# Designing a nanobody against a Bacillales thioesterase family protein

The target is a thioesterase family protein from Bacillales, or possibly one domain of it.

Target sequence: MPEVFATGYLVGLLEWACIQAINPHLDFPRELTLGTHINVSHEAATSPGLEVIVRVKLTKVDGRRLEFEVEANDGIEIISRGTHERFVVDAKRFSEKATSKVNG

Starting nanobody, numbered sequentially along the chain: EVQLVESGGGVVQPGGSLRLSCAASGSDFSLYSVAWYRQAPGKQRELVALILGRRRSYSADSVKGRFTISRVNAKDTVYLQMNSLRPEDTALYYCYMGRLDTYPGPKYWGQGTLVTVSS

Predicted complex (target, then binder):
Amino acid sequence: MPEVFATGYLVGLLEWACIQAINPHLDFPRELTLGTHINVSHEAATSPGLEVIVRVKLTKVDGRRLEFEVEANDGIEIISRGTHERFVVDAKRFSEKATSKVNG
Amino acid sequence: EVQLVESGGGVVQPGGSLRLSCAASGSDFSLYSVAWYRQAPGKQRELVALILGRRRSYSADSVKGRFTISRVNAKDTVYLQMNSLRPEDTALYYCYMGRLDTYPGPKYWGQGTLVTVSS
Repeated sequence: MPEVFATGYLVGLLEWACIQAINPHLDFPRELTLGTHINVSHEAATSPGLEVIVRVKLTKVDGRRLEFEVEANDGIEIISRGTHERFVVDAKRFSEKATSKVNG
Repeated sequence: EVQLVESGGGVVQPGGSLRLSCAASGSDFSLYSVAWYRQAPGKQRELVALILGRRRSYSADSVKGRFTISRVNAKDTVYLQMNSLRPEDTALYYCYMGRLDTYPGPKYWGQGTLVTVSS
């Protein structure tokens, strides 16, 4: 079986790129973002060993909601494009809410 | 009800500077994210600059280093300082405010102020 770059891993790279792009513009780590939606294509296969380059662009804000355009290429062609949404949250408040759900 | 009124647009030569202002009324300004968007003819509206909450600003890559967003809460005013203007910066510029403490929540747009960069 050829080993190829999995779509799930691609989604993780796109999300990570968005996180790294926005964190310097927040009161990080008191503020952080949670992924709330992703809509991307995986348009081409990528052989093992190729470097995947991700580009992201913040395109919209709606209060605490952020929308990114995302793109990936493997050095040969564009392999993914789409959108990703993230929500700005207070880290302490989010942690308290998550703990309350489990303990409660 | 919040109303946003932009001003400061005009015609300027390439390399010039303009300062846009957005006056807000009717709300506690500190509870909002504030942003500038722009829309060139035939293009989609694009985010130019943003302040999330109190302190941190963002500028789109196309304007980074040239445009600076700021806010003065005591005056309920958002500013966009635009330096080193280029013809591709020609657009209708909109002020935006979105409520930070709820989602979905109140959001407001100004009417826009026209910036034209031409020789």

All structures and effects described here are a model's predictions, unverified by measurement.

## Step 1: Thr102Lys

The predicted binding outcome for Thr102Lys, compared with the starting design, is a wash. Thr102, in the binder's CDR3 loop, only grazes target Arg64, and the lysine cannot be placed with confidence. Threonine stays.

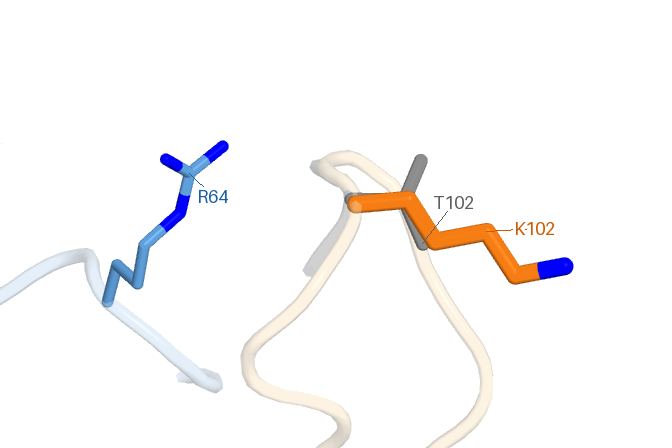
Thr102Lys near target Arg64, with the old side chain gray, the new one orange and target residues blue. Throughout, dashed lines are the polar contacts of just the one model drawn; some don't hold up in repeat predictions, and the text doesn't count them.

## Step 2: Leu100Tyr

The Leu100Tyr variant's affinity is estimated to be higher than that of the running best. Leu100, in CDR3, hydrogen-bonds to target Arg64 through its backbone. Tyrosine instead rests against Arg64 and hydrogen-bonds to target Glu31, a site that seems suited to a ring with a polar tip.

CDR2 shifts too: binder Arg55 takes over from Arg56 against target His25 and Leu26 and forms a salt bridge with Glu31, which may contribute. Tyr100 is carried forward.

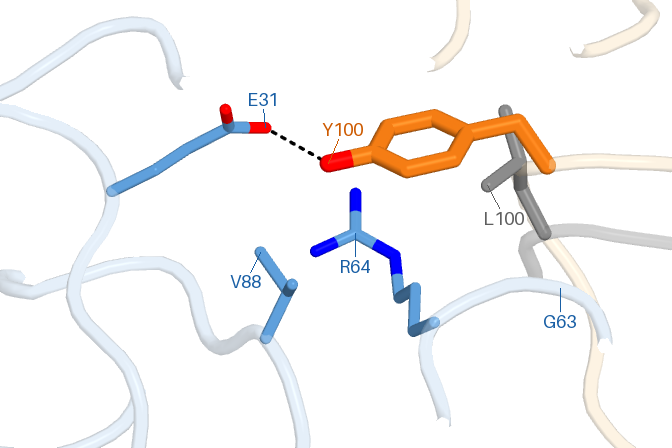
Leu100Tyr with target Glu31, Gly63, Arg64 and Val88.

## Step 3: Leu50Phe

After Leu50Phe, the modelled interface is much less stable. Leu50, in CDR2, sits against Val61 on a target strand. The phenylalanine has no reliable placement, so crowding by the larger ring is only a guess. Leucine stays.

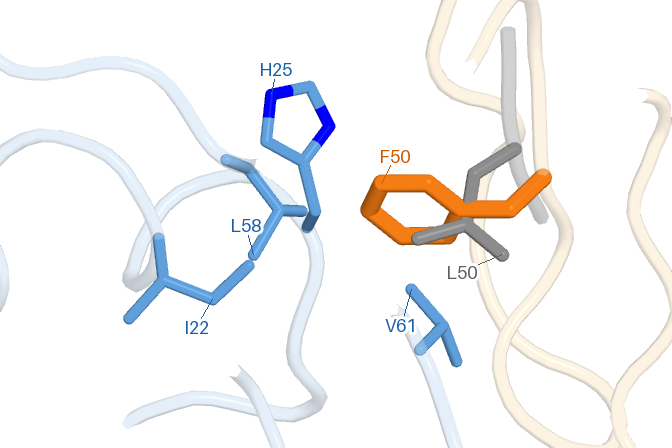
Leu50Phe with target Ile22, His25, Leu58 and Val61.

## Step 4: Gly98Ser

With Gly98Ser, binding rises, according to the model. Gly98, in CDR3, makes no lasting contact, whereas serine hydrogen-bonds to the backbone of Gly63 in a target loop. A small hydroxyl group probably reaches that backbone while demanding little room. Ser98 joins the running best.

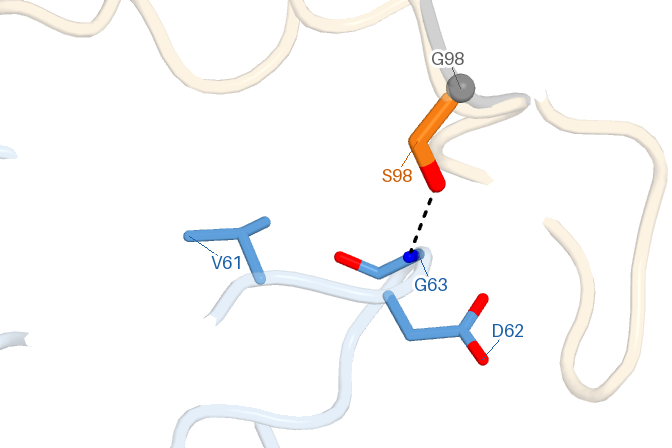
Gly98Ser with target Val61, Asp62 and Gly63.

## Step 5: Tyr58Trp

Against the running best, Tyr58Trp is a predicted gain. Both side chains at this CDR2 position lie against target His25 and Leu58. The partners are unchanged, so we can only infer that tryptophan's broader ring covers them better. Trp58 is kept.

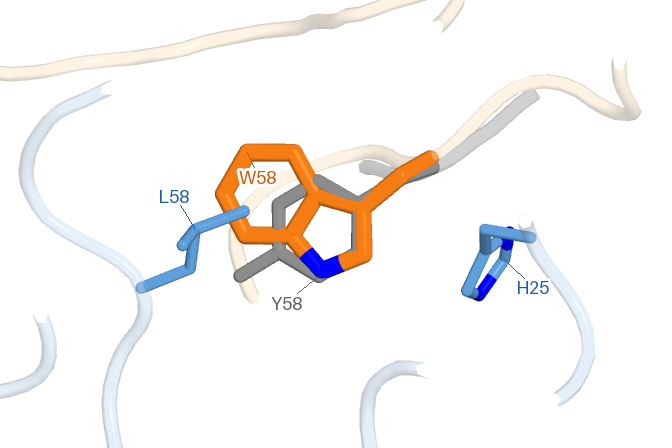
Tyr58Trp with target His25 and Leu58.

## Step 6: Tyr100Phe

The estimated affinity of Tyr100Phe is lower than that of the running best. Phenylalanine preserves both the packing and the backbone hydrogen bond with target Arg64, but has no hydroxyl to offer Glu31. Binder Tyr103 also loses its hydrogen bond to target Arg65. Since the swap removes only the hydroxyl, that group appears to matter. Tyrosine stays.

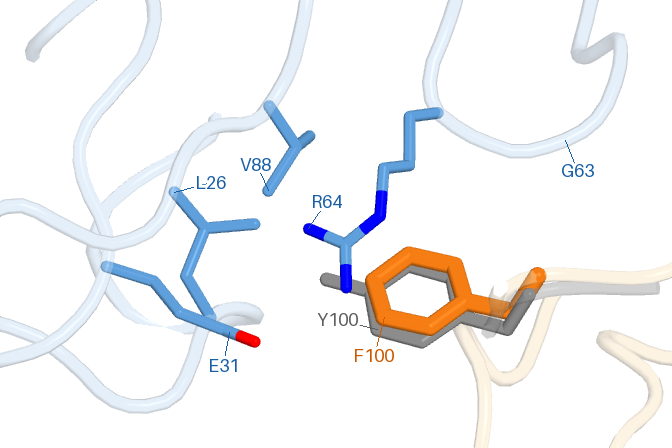
Tyr100Phe with target Leu26, Glu31, Gly63, Arg64 and Val88.

## Step 7: Tyr100Asn

Tyr100Asn leaves the interface far less stable in the prediction. Asparagine keeps the backbone bond to target Arg64 and touches Gly63, while binder Arg55 settles against target Glu31. However, position 100 no longer bonds to Glu31 or leans on Arg64. Polarity without the ring's reach seems insufficient, and the swap is dropped.

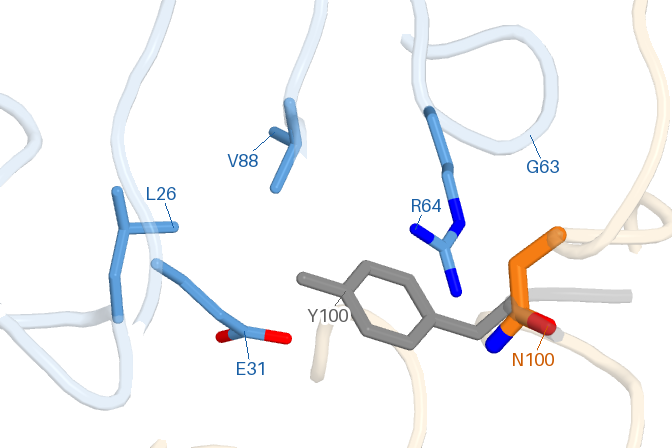
Tyr100Asn with target Leu26, Glu31, Gly63, Arg64 and Val88.

## Step 8: Arg55Phe

Modelled binding drops with Arg55Phe. Arg55, in CDR2, runs along the target loop at His25, Leu26 and Asp27 and forms a salt bridge with Glu31. Phenylalanine retains only the Asp27 contact. This acidic patch likely prefers a long, positively charged side chain, and arginine stays.

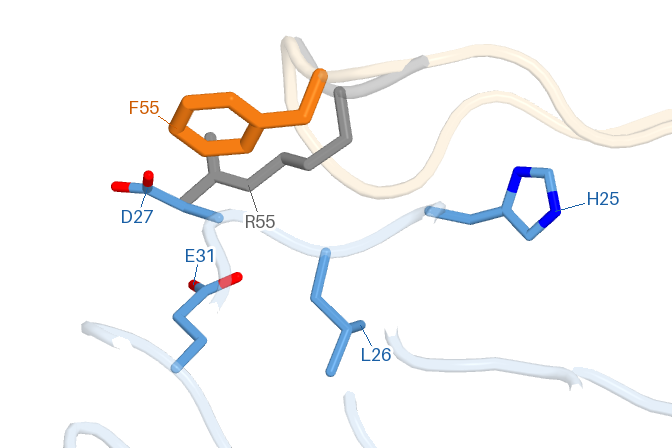
Arg55Phe with target His25, Leu26, Asp27 and Glu31.

## Step 9: Arg56Lys and Ser57Pro

Together, Arg56Lys and Ser57Pro in CDR2 give a predicted gain over the running best. Arg56 merely brushes target Pro24 and His25, while Lys56 hydrogen-bonds to His25 through its backbone. Position 57 keeps its own backbone bond to His25.

Proline restricts backbone motion and might hold the loop in a useful shape, but neither swap is tested alone, so neither can take the credit. Both are carried forward.

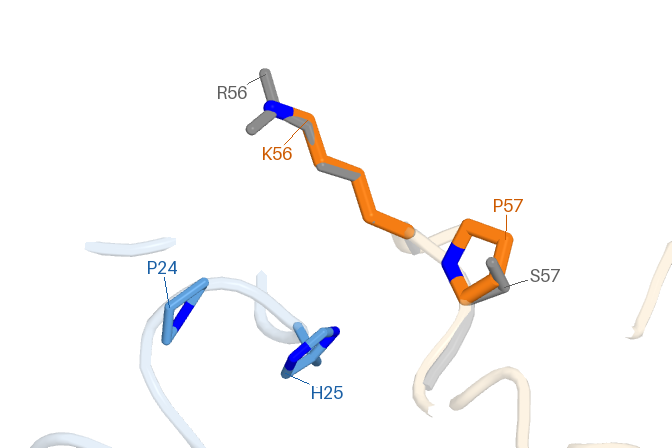
Arg56Lys and Ser57Pro with target Pro24 and His25.

## Step 10: Tyr103Arg

The affinity estimated for Tyr103Arg is close to that of the running best. Tyr103, in CDR3, lies against target Asp62, Arg65 and Phe87 and hydrogen-bonds to Arg65. Arginine holds none of these contacts steadily, which suggests that they contribute less than their appearance implies. Tyrosine stays.

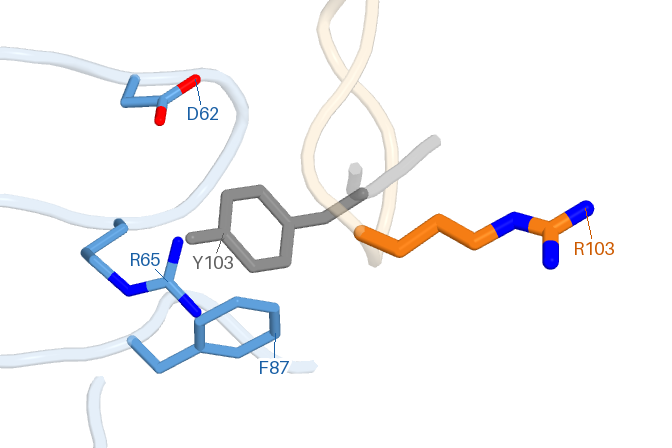
Tyr103Arg with target Asp62, Arg65 and Phe87.

## Step 11: Tyr100Thr

The interface after Tyr100Thr is expected to be much less stable. Threonine keeps only the backbone bond to target Arg64, giving up the hydrogen bond to Glu31 and the packing against both residues. Elsewhere, binder Ser98 gains contact with target Asp62, and binder Arg55 leaves Asp27. A hydroxyl on so short a side chain presumably cannot reach Glu31. Tyr100 remains.

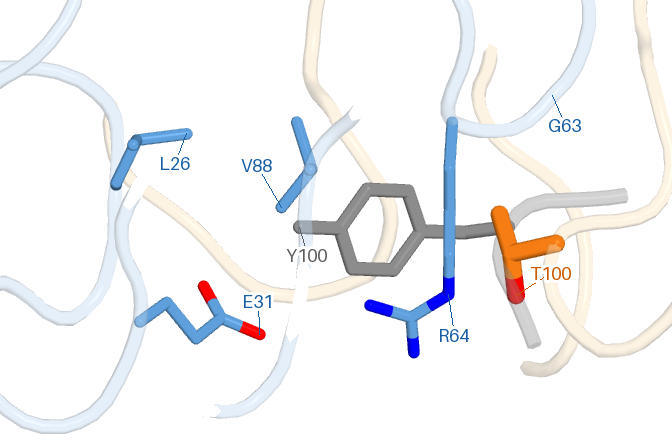
Tyr100Thr with target Leu26, Glu31, Gly63, Arg64 and Val88.

## Step 12: Tyr103Glu

With Tyr103Glu, predicted binding holds steady. Glutamate forms a salt bridge with target Arg65 and still touches Phe87, but loses tyrosine's contact with Asp62. The charge pairing brings no evident advantage, and the running best is unchanged.

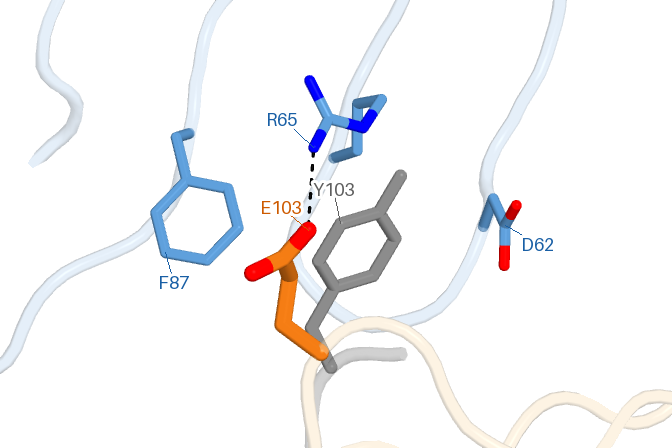
Tyr103Glu with target Asp62, Arg65 and Phe87.

## Step 13: Arg99Gln

Arg99Gln is a wash for computed binding. Either residue at this CDR3 position only skims target Gly63, so the charge probably matters little. Neighbouring Tyr100 loses its backbone bond to target Arg64 without apparent cost. Arginine stays.

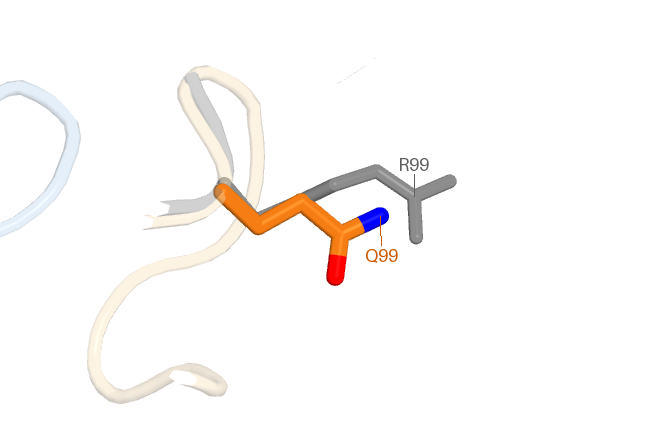
Arg99Gln, with no target residue close enough to be drawn.

## Step 14: Tyr103Ser

The Tyr103Ser variant has an estimated affinity similar to that of the running best. Serine touches target Phe87 but gives up Asp62 and Arg65. Aromatic, positive, negative and small side chains have now fared alike here, implying a tolerant position. Tyrosine is retained.

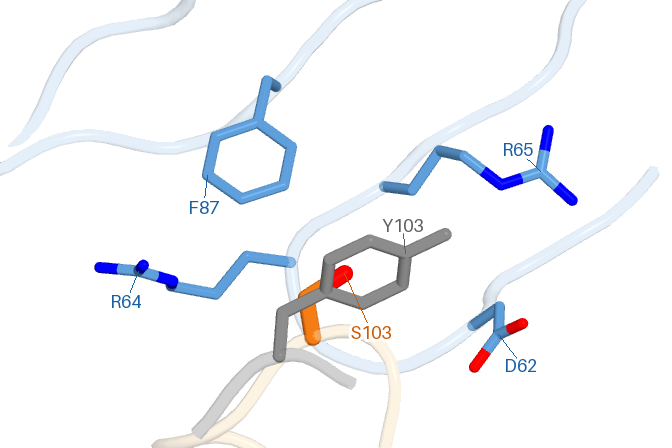
Tyr103Ser with target Asp62, Arg64, Arg65 and Phe87.

## Step 15: Pro57Tyr

Pro57Tyr makes the modelled interface far less stable. The backbone bond to target His25 survives, and the binder's framework Glu46 even gains a salt bridge with target Lys57, so the contacts do not explain the loss. Serine and proline are both compact, and a bulky ring may disturb CDR2. Proline stays.

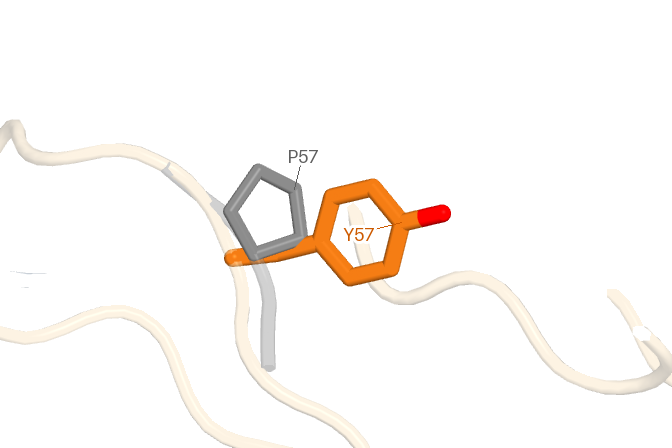
Pro57Tyr, with no target residue close enough to be drawn.

## Step 16: Ser98His

Binding drops sharply with Ser98His, according to the model. Histidine keeps the hydrogen bond to the backbone of target Gly63, adds one to Asp62 and presses against both residues. Extra contacts do not guarantee a better fit: the ring may be too large for a site that accommodates glycine and serine. The swap is dropped.

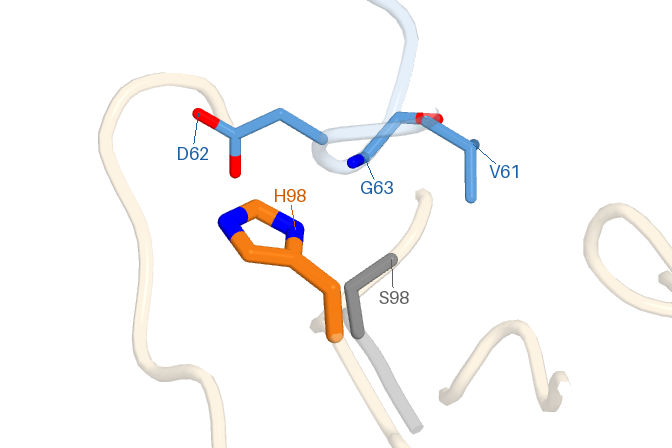
Ser98His with target Val61, Asp62 and Gly63.

## Step 17: Leu52Asp

Relative to the running best, Leu52Asp is a large predicted loss. Leu52, in CDR2, nestles between Ile22 on a target helix and Leu66 on a strand. Aspartate makes no steady contact, probably because this hydrophobic patch cannot compensate a charge for shedding its water. Binder Ser98 meanwhile gains contact with target Asp62, and binder Arg55 loses Asp27. Leucine stays.

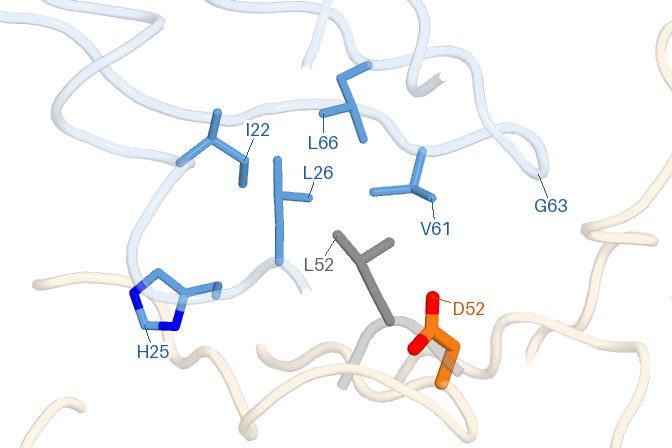
Leu52Asp with target Ile22, His25, Leu26, Val61, Gly63 and Leu66.

## Step 18: Lys107Asn

For Lys107Asn, estimated affinity is near that of the running best. Lys107, in CDR3, rests against target Asp62 in a salt bridge. Asparagine hydrogen-bonds to Asp62 instead, as does the backbone of binder Gly105. Binder Tyr37 and Tyr100 lose hydrogen bonds to target Val61 and Arg64, respectively. These changes may offset one another, and lysine stays.

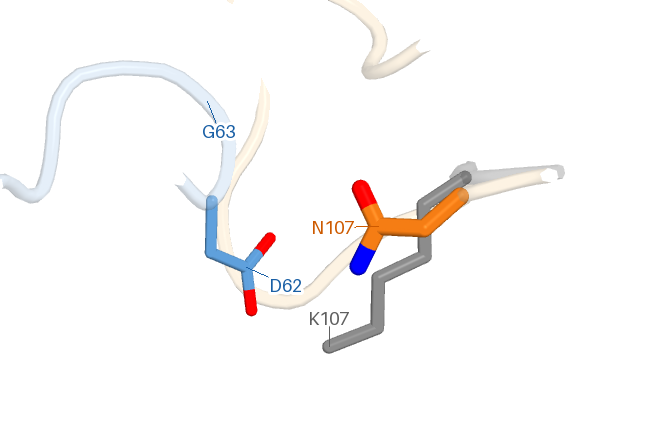
Lys107Asn with target Asp62 and Gly63.

## The resulting design

The best design overall is the one from step 9, carrying Arg56Lys, Ser57Pro, Tyr58Trp, Gly98Ser and Leu100Tyr. It is predicted to bind far better than the starting nanobody, with a confidently modelled interface.

Final sequence: EVQLVESGGGVVQPGGSLRLSCAASGSDFSLYSVAWYRQAPGKQRELVALILGRRKPWSADSVKGRFTISRVNAKDTVYLQMNSLRPEDTALYYCYMSRYDTYPGPKYWGQGTLVTVSS

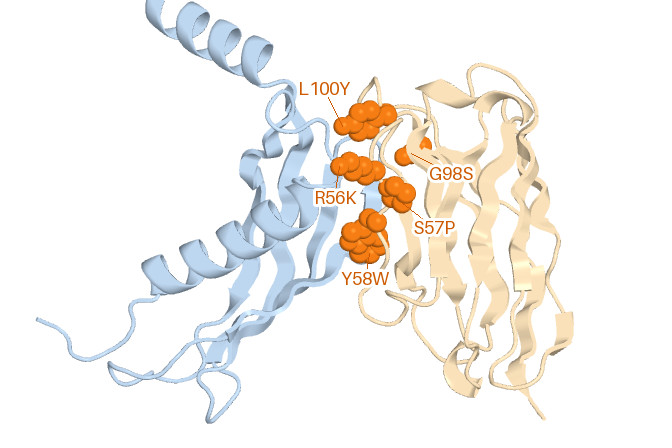
The whole final complex, with the target pale blue, the binder pale orange and side chains that differ from the start as orange spheres.

## What this target wants from a binder

The predictions favor engaging target Glu31 from both CDR2 and CDR3. Binder position 55 suits arginine, which supplies a salt bridge and follows the His25 to Asp27 loop. Position 100 suits tyrosine, with its ring against target Arg64 and its hydroxyl reaching Glu31.

They also favor hydrophobic cover: binder Leu50 against target Val61, Leu52 against Ile22 and Leu66, and Trp58 against His25 and Leu58. Small, polar Ser98 suits the backbone of target Gly63, while Lys56 and Pro57, supported only as a pair, offer backbone bonds to His25. Binder Tyr37, Leu47 and Tyr96 also meet the target strand from Leu58 to Val61, but their importance is untested.

Binder positions 99, 102, 103 and 107 tolerate the swaps tried, with no predicted gain. The model argues against bulky rings at 50, 57 and 98, a negative charge at 52, phenylalanine at 55, and shortening Tyr100 or removing its hydroxyl.